# Mutating a nanobody against sesame dynein light chain

The target is a dynein light chain from Sesamum. The site is a mostly helical surface with a short loop, where methionine and aromatic side chains lie among acidic residues and lysines.

Target sequence: MSDYASITSAAQSRGKQVDVKLVEMKRDMMDDAINIAVDALSMFSVHQDVAEYMKKMFDKKHGAPWHCIVGHYFGSYVSHEKDSFIYFHVDNTAVLLYKSGVIVRG

Starting nanobody (VHH): QVQLQESGGGLVQAGGSLRLSCAASGSIDLSNPMTWYRQAPGKQREWVATMDLEGLTVYASSVEGRFTLSRDNAKNTVYLQMNSLKPEDTAVYYCNLLLGGIHYWGQGTQVTVSS

Numbering runs sequentially along each chain and follows no antibody scheme. All structures and outcomes here are computed, not measured by experiment.

At the start, the binder's CDR2 lies along target Tyr53, Lys56, Met57, Lys60 and Lys61, while CDR3 meets target Asp39, Ser42 and Met43. Framework Trp47 rests against target Phe44, Glu52 and Tyr53. Each variant mutates the incumbent, the best binder so far, and is compared with it.

## Variant 1

CDR2 takes Thr50Asp, Leu56Gly, Thr57Arg and Tyr59Leu. Thr50 touches target Tyr53, and Leu56 lies against target Lys60 and Lys61. Thr57 and Tyr59 form backbone hydrogen bonds to target Lys60 and Lys56, respectively.

The variant likely ranks far below the incumbent and is dropped. It has no reliable pose to inspect, though removing the leucine side chain and placing a charge beside an aromatic ring are plausible costs.

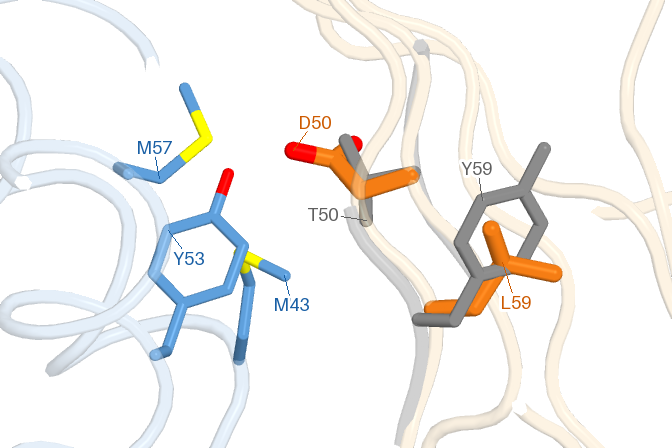
Tyr59Leu and Thr50Asp, laid onto the incumbent's pose near target Met43, Tyr53 and Met57, with old side chains gray, new ones orange and target residues blue. Dashes in these pictures mark polar contacts in a single prediction; some don't hold up in repeat predictions, and the text doesn't count them.

## Variant 2

Gly101Ala adds a methyl group in CDR3, where the glycine only grazes target Arg14.

Predicted affinity turns out essentially unchanged, and the incumbent stays. Alanine is just as loosely associated with that arginine, suggesting a peripheral position.

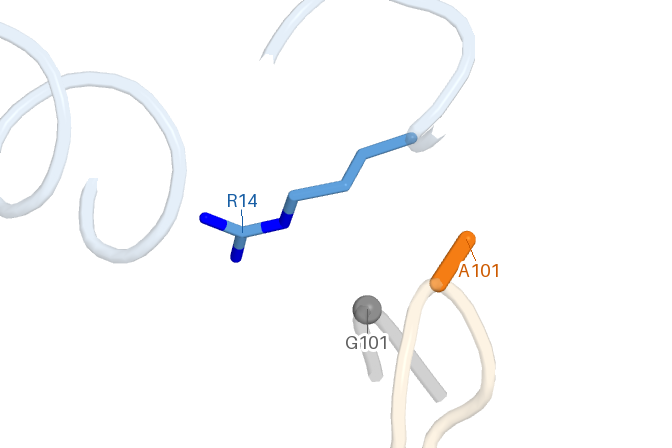
Gly101Ala beside target Arg14.

## Variant 3

Pro33Ile replaces a CDR1 proline that scarcely reaches target Asp39.

The change increases predicted affinity and is carried forward. Ile33 now rests against that aspartate, probably because its branched side chain fills space the proline ring cannot reach. The gain comes despite the loss of binder Glu54's salt bridge with target Lys61.

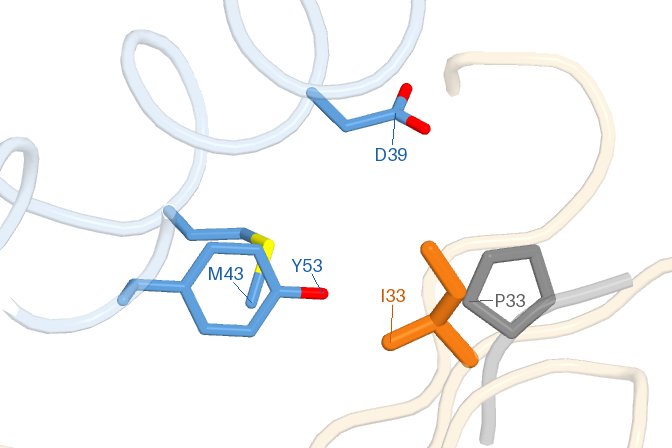
Pro33Ile with target Asp39, Met43 and Tyr53.

## Variant 4

Asp52Gly and Leu56Ile alter CDR2. Asp52 sits against target Met57, and Leu56 now spans target Met57, Lys60 and Lys61.

The pair is predicted to favor binding and joins the incumbent. Gly52 only brushes target Tyr53, Ile56 keeps the leucine's partners, and binder Glu54 regains its salt bridge. Removing a carboxylate from beside methionine may help, as may isoleucine's shape, but the two effects are not separated.

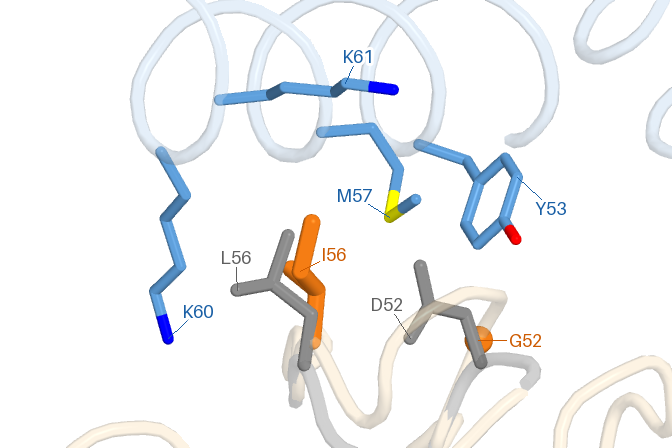
Leu56Ile and Asp52Gly with target Tyr53, Met57, Lys60 and Lys61.

## Variant 5

Thr35Ile, Thr50Phe, Tyr59Phe and Leu98Glu span all three CDRs. Thr35 grazes target Met43, Thr50 contacts target Met43 and Tyr53, Tyr59 bonds through its backbone to target Lys56, and Leu98 meets target Asp39 and Met43.

The computed outcome is strongly negative for binding, so the incumbent stands. No dependable pose emerges. Glu98 could repel target Asp39 and Phe50 could crowd the interface, but neither is tested alone.

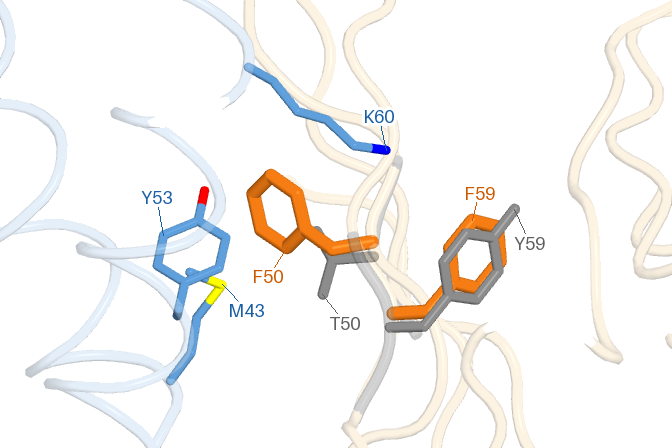
Thr50Phe and Tyr59Phe with target Met43, Tyr53 and Lys60.

## Variant 6

Val58Thr swaps a methyl for a hydroxyl in CDR2, where the valine nestles among target Tyr53, Lys56 and Met57.

With this mutation, the binder likely ranks far below the incumbent, and valine stays. Thr58 still meets target Lys56 and Met57 but loses Tyr53. Since the two side chains are similar in size, the probable cost is a polar group in a nonpolar niche.

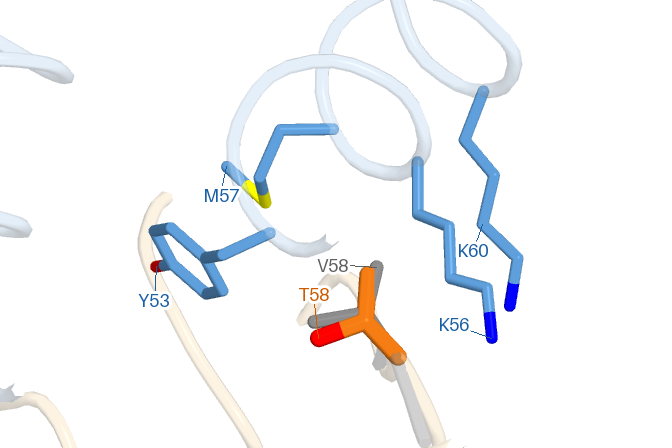
Val58Thr with target Tyr53, Lys56, Met57 and Lys60.

## Variant 7

Ile56Leu, Val58Ile and Tyr59Gln in CDR2 accompany His103Glu in CDR3. Ile56 covers target Met57, Lys60 and Lys61, Val58 occupies its niche, and Tyr59 bonds to target Lys56. His103 hydrogen-bonds to target Ser42 and leans on Met43.

Predicted affinity turns out much lower, and the set is discarded. Leu56 retains only target Lys61, while Glu103 loses the hydrogen bonds and hardly reaches the surface. Ile58 and Gln59 keep their predecessors' contacts. The thinner contact at both ends of the site may explain the drop.

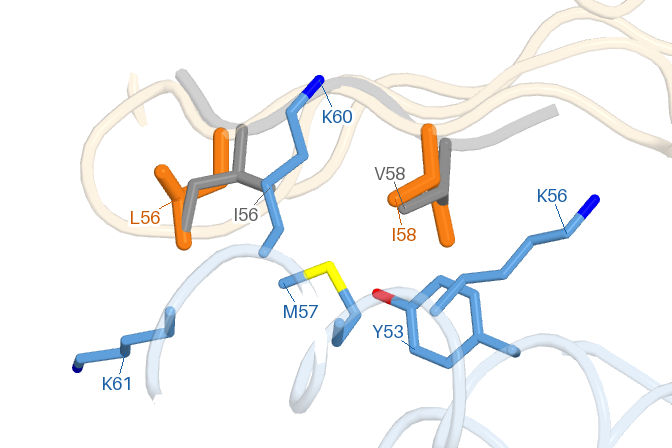
Val58Ile and Ile56Leu with target Tyr53, Lys56, Met57, Lys60 and Lys61.

## Variant 8

This variant combines Thr35Trp, Thr57Ile, Leu99Arg and Gly100Ser. Thr35 in CDR1 skims target Met43, Thr57 bonds through its backbone to target Lys60, and the CDR3 pair has no lasting target contact.

Together they increase predicted affinity, and all four are kept. Trp35 spreads across target Asp39, Ala40, Met43, Phe44 and Tyr53. Ile57 preserves the backbone bond, while Arg99 and Ser100 stay off the target.

Nearby, binder Tyr37 trades a hydrogen bond to the backbone of target Met43 for close contact with Met43 and Phe44, and binder Gln44 bonds to target Ser45. Binder Ile33 and Leu98 let go of target Met43. The broad indole ring suits this largely hydrophobic patch, though this variant alone cannot assign it the credit.

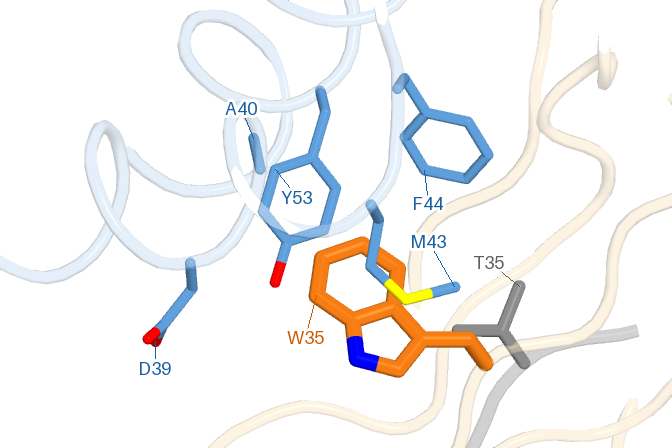
Thr35Trp with target Asp39, Ala40, Met43, Phe44 and Tyr53.

## Variant 9

Trp35Thr removes the indole from that patch, and His103Asn replaces the histidine that contacts target Ser42 and Met43.

The pair is predicted to be unfavorable for binding and is not kept. Thr35 only skims target Met43, Asn103 scarcely reaches target Ser42, and binder Gln44 loses target Ser45 and Val46. Binder Ile33 and Thr50 move onto target Met43, apparently without making up for the missing ring.

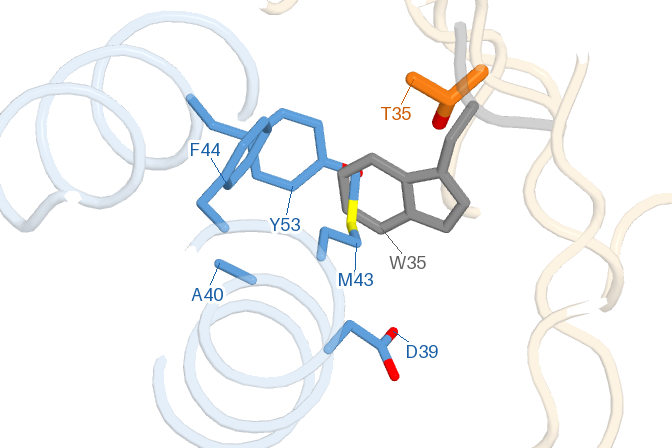
Trp35Thr with target Asp39, Ala40, Met43, Phe44 and Tyr53.

## Variant 10

Trp35Ile puts an aliphatic side chain in place of the ring covering the patch. Leu53Glu changes a CDR2 residue with no stable target contact.

The computed outcome is negative for binding, leaving the incumbent in place. Ile35 reaches only target Met43, and Glu53 brings its negative charge close to target Asp39. Reduced coverage and repulsion could both contribute.

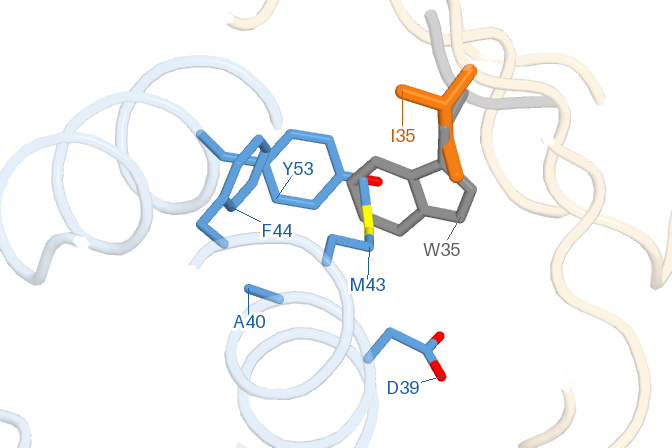
Trp35Ile with target Asp39, Ala40, Met43, Phe44 and Tyr53.

## Variant 11

Ile33Phe and Ile56Glu replace the isoleucines lying against target Asp39 and against target Met57, Lys60 and Lys61, respectively.

The variant likely ranks far below the incumbent and is set aside. Phe33 extends its reach to target Met43 and Tyr53, but Glu56 keeps only target Met57 and pairs with neither lysine. Those lysines may be better served by nonpolar contact along their carbon chains, although crowding by Phe33 cannot be excluded.

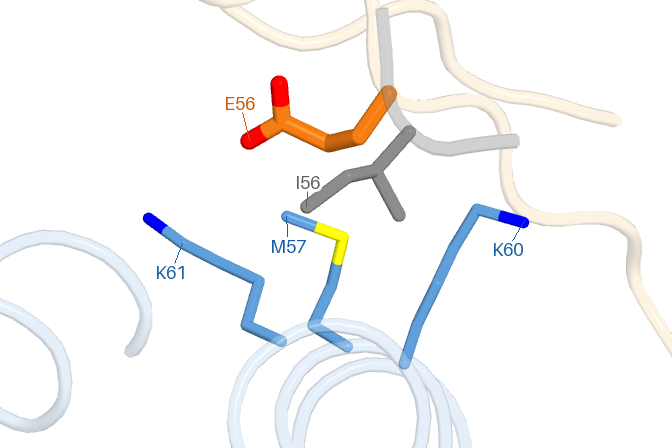
Ile56Glu with target Met57, Lys60 and Lys61.

## Variant 12

Leu53Tyr enlarges a residue that makes no regular target contact, while Leu98Ser shrinks one that rests on target Asp39.

Predicted affinity turns out lower, so both leucines remain. Tyr53 of the binder hydrogen-bonds to target Asp32 and touches Asn35 and Ile36, whereas Ser98 loses contact. New interactions at the rim seem not to repay the loss beside target Asp39.

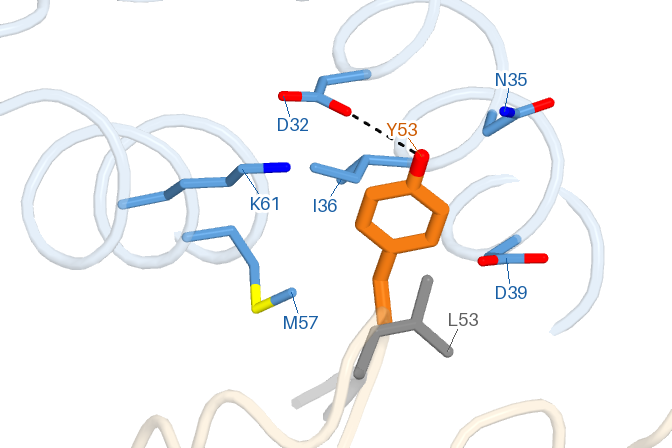
Leu53Tyr with target Asp32, Asn35, Ile36, Asp39, Met57 and Lys61.

## Variant 13

His103Asn is now tested alone, replacing the ring that hydrogen-bonds to target Ser42 and lies against Ser42 and Met43.

The change does not appreciably alter predicted affinity, and histidine stays. Asn103 keeps a hydrogen bond to the serine, so the ring's other contacts appear dispensable. This also points to losing Trp35 as the main cost in variant 9.

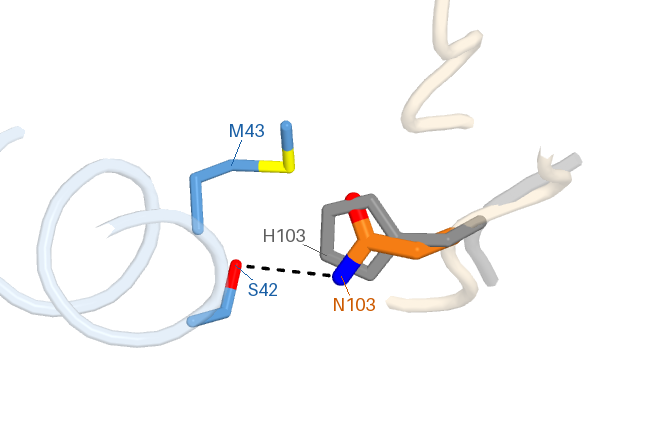
His103Asn with target Ser42 and Met43.

## Variant 14

Glu54Leu and Ile56Tyr change CDR2. Glu54 forms a salt bridge with target Lys61, and Ile56 covers target Met57, Lys60 and Lys61.

The pair is predicted to be highly unfavorable for binding and is dropped. Leu54 barely reaches the lysine. Tyr56 keeps the isoleucine's partners, but binder Ile57 loses its backbone bond to target Lys60. Variant 3 improved while losing the same salt bridge, so displacement of the loop by the bulky tyrosine may also matter.

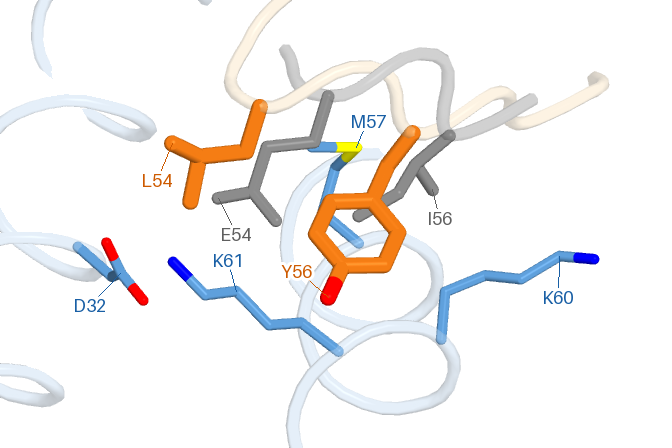
Ile56Tyr and Glu54Leu with target Asp32, Met57, Lys60 and Lys61.

## Variant 15

Tyr59Asp puts an acid at the CDR2 position whose backbone bonds to target Lys56.

The computed outcome is strongly negative for binding, and tyrosine stays. Asp59 keeps that bond and even adds a salt bridge to the lysine, so local contacts do not explain the result. Farther away, binder Trp35 loses target Ala40 and binder Gln44 loses target Ser45 and Val46. The tyrosine may help support the binder's overall fit.

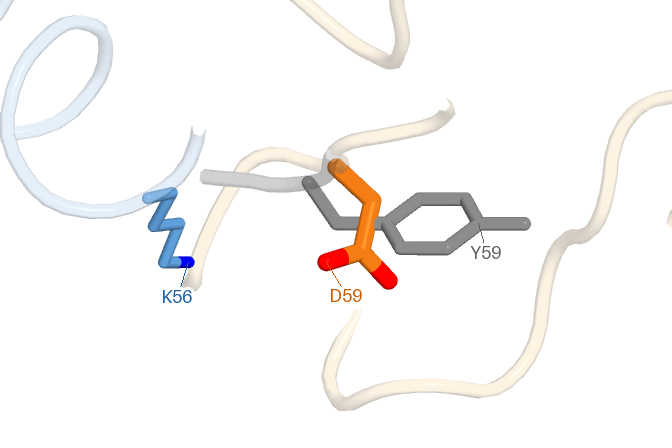
Tyr59Asp beside target Lys56.

## Variant 16

Ile33Gly, Leu98Lys, Gly101Tyr and His103Arg alter CDR1 and CDR3. Ile33 and Leu98 both contact target Asp39, Gly101 grazes target Arg14, and His103 engages target Ser42 and Met43.

The variant likely ranks far below the incumbent and is discarded. Its pose is too uncertain to interpret. Losing both aliphatic contacts with target Asp39 may outweigh any attraction from the added positive charges.

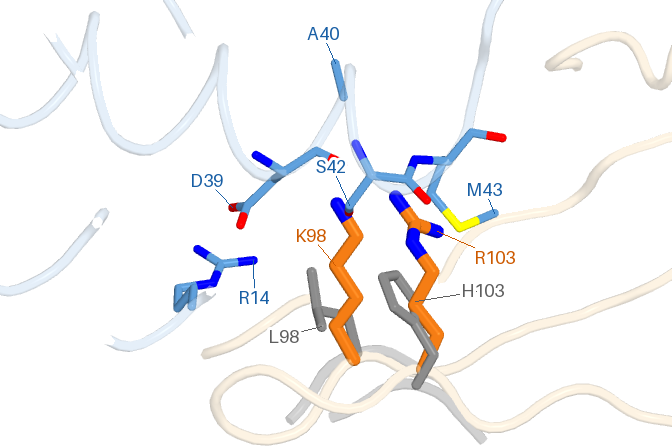
Leu98Lys and His103Arg, laid onto the incumbent's pose near target Arg14, Asp39, Ala40, Ser42 and Met43.

## Variant 17

Trp35Phe, Ile57Gln, Tyr59Phe and Leu98Ala come together. Trp35 covers the patch around target Met43, Ile57 and Tyr59 make backbone bonds to target Lys60 and Lys56, and Leu98 meets target Asp39.

Predicted affinity turns out much lower, and the incumbent holds. Phe35 touches only target Tyr53, Gln57 loses its bond, and Ala98 falls out of contact, although Phe59 keeps its bond. Binder Ile33, Arg45 and Glu54 also lose contacts. The interface seems to loosen broadly, with no single cause isolated.

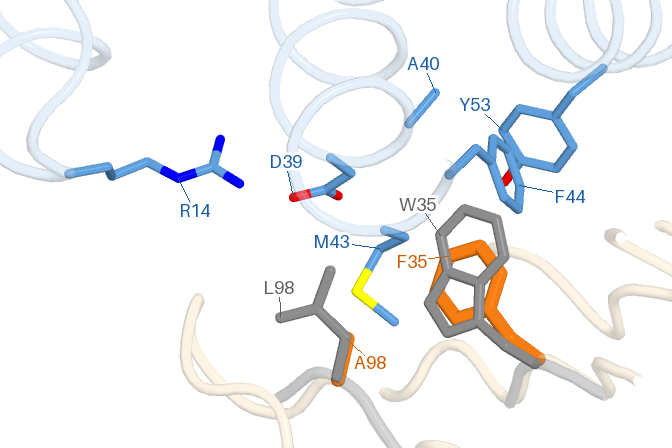
Trp35Phe and Leu98Ala with target Arg14, Asp39, Ala40, Met43, Phe44 and Tyr53.

## Variant 18

The mutations are Ile56Leu, Tyr59Phe, Leu98Met and Gly101Ser. Ile56 spans target Met57, Lys60 and Lys61, Tyr59 bonds to target Lys56, Leu98 contacts target Asp39, and Gly101 brushes target Arg14.

The set sharply decreases predicted affinity and is not kept. Phe59 and Met98 preserve their predecessors' contacts, and Ser101 gains a hydrogen bond to target Arg14. However, Leu56 loses target Lys60, and binder Trp35 slips off target Asp39 and Ala40. Even conservative changes may, in combination, shift the fit.

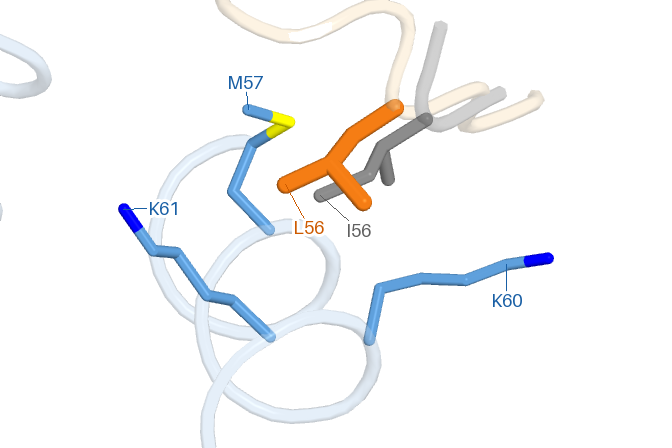
Ile56Leu with target Met57, Lys60 and Lys61.

## The resulting design

The best design is variant 8, carrying Pro33Ile, Thr35Trp, Asp52Gly, Leu56Ile, Thr57Ile, Leu99Arg and Gly100Ser. It is predicted to bind far better than the start, and its interface is modelled with confidence.

Final sequence: QVQLQESGGGLVQAGGSLRLSCAASGSIDLSNIMWWYRQAPGKQREWVATMGLEGIIVYASSVEGRFTLSRDNAKNTVYLQMNSLKPEDTAVYYCNLLRSGIHYWGQGTQVTVSS

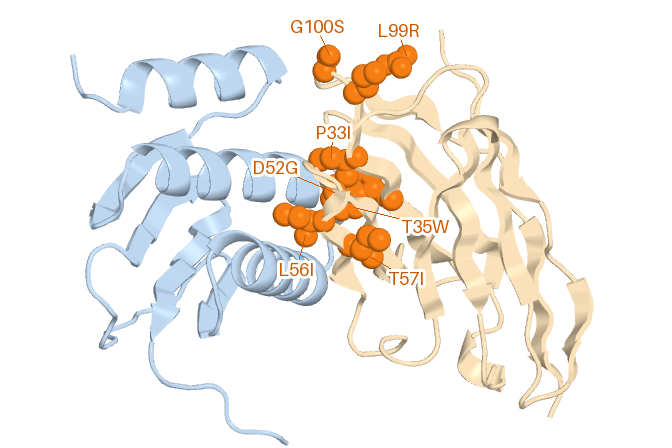
The final complex, with the target pale blue, the binder pale orange and side chains that differ from the start as orange spheres.

## What this target wants

The predictions favor broad nonpolar coverage around target Met43, Phe44 and Tyr53. Tryptophan at binder position 35 provides it best among the residues tried, supported by framework Tyr37, Arg45, Trp47 and Trp105. Beside target Asp39, they favor aliphatic side chains, Ile33 and Leu98.

Along target Lys56 to Lys61, the preferred binder has compact hydrophobic Val58 and Ile56, with backbone hydrogen bonds from positions 57 and 59. Tyr59 is worth keeping, since every variant replacing it fares far worse in prediction. Polar contacts border these regions: binder Glu54 with target Lys61, binder Ser61 and Glu64 with target Lys56, and histidine or asparagine at binder position 103 with target Ser42.

The predictions argue against a polar side chain at binder position 58 or a smaller one at 35. Less certainly, because these mutations come in groups, they disfavor charge or bulk at 56, truncation at 98 and acids near target Asp39. An added salt bridge or hydrogen bond is no assurance of better predicted binding when the established nonpolar contacts suffer.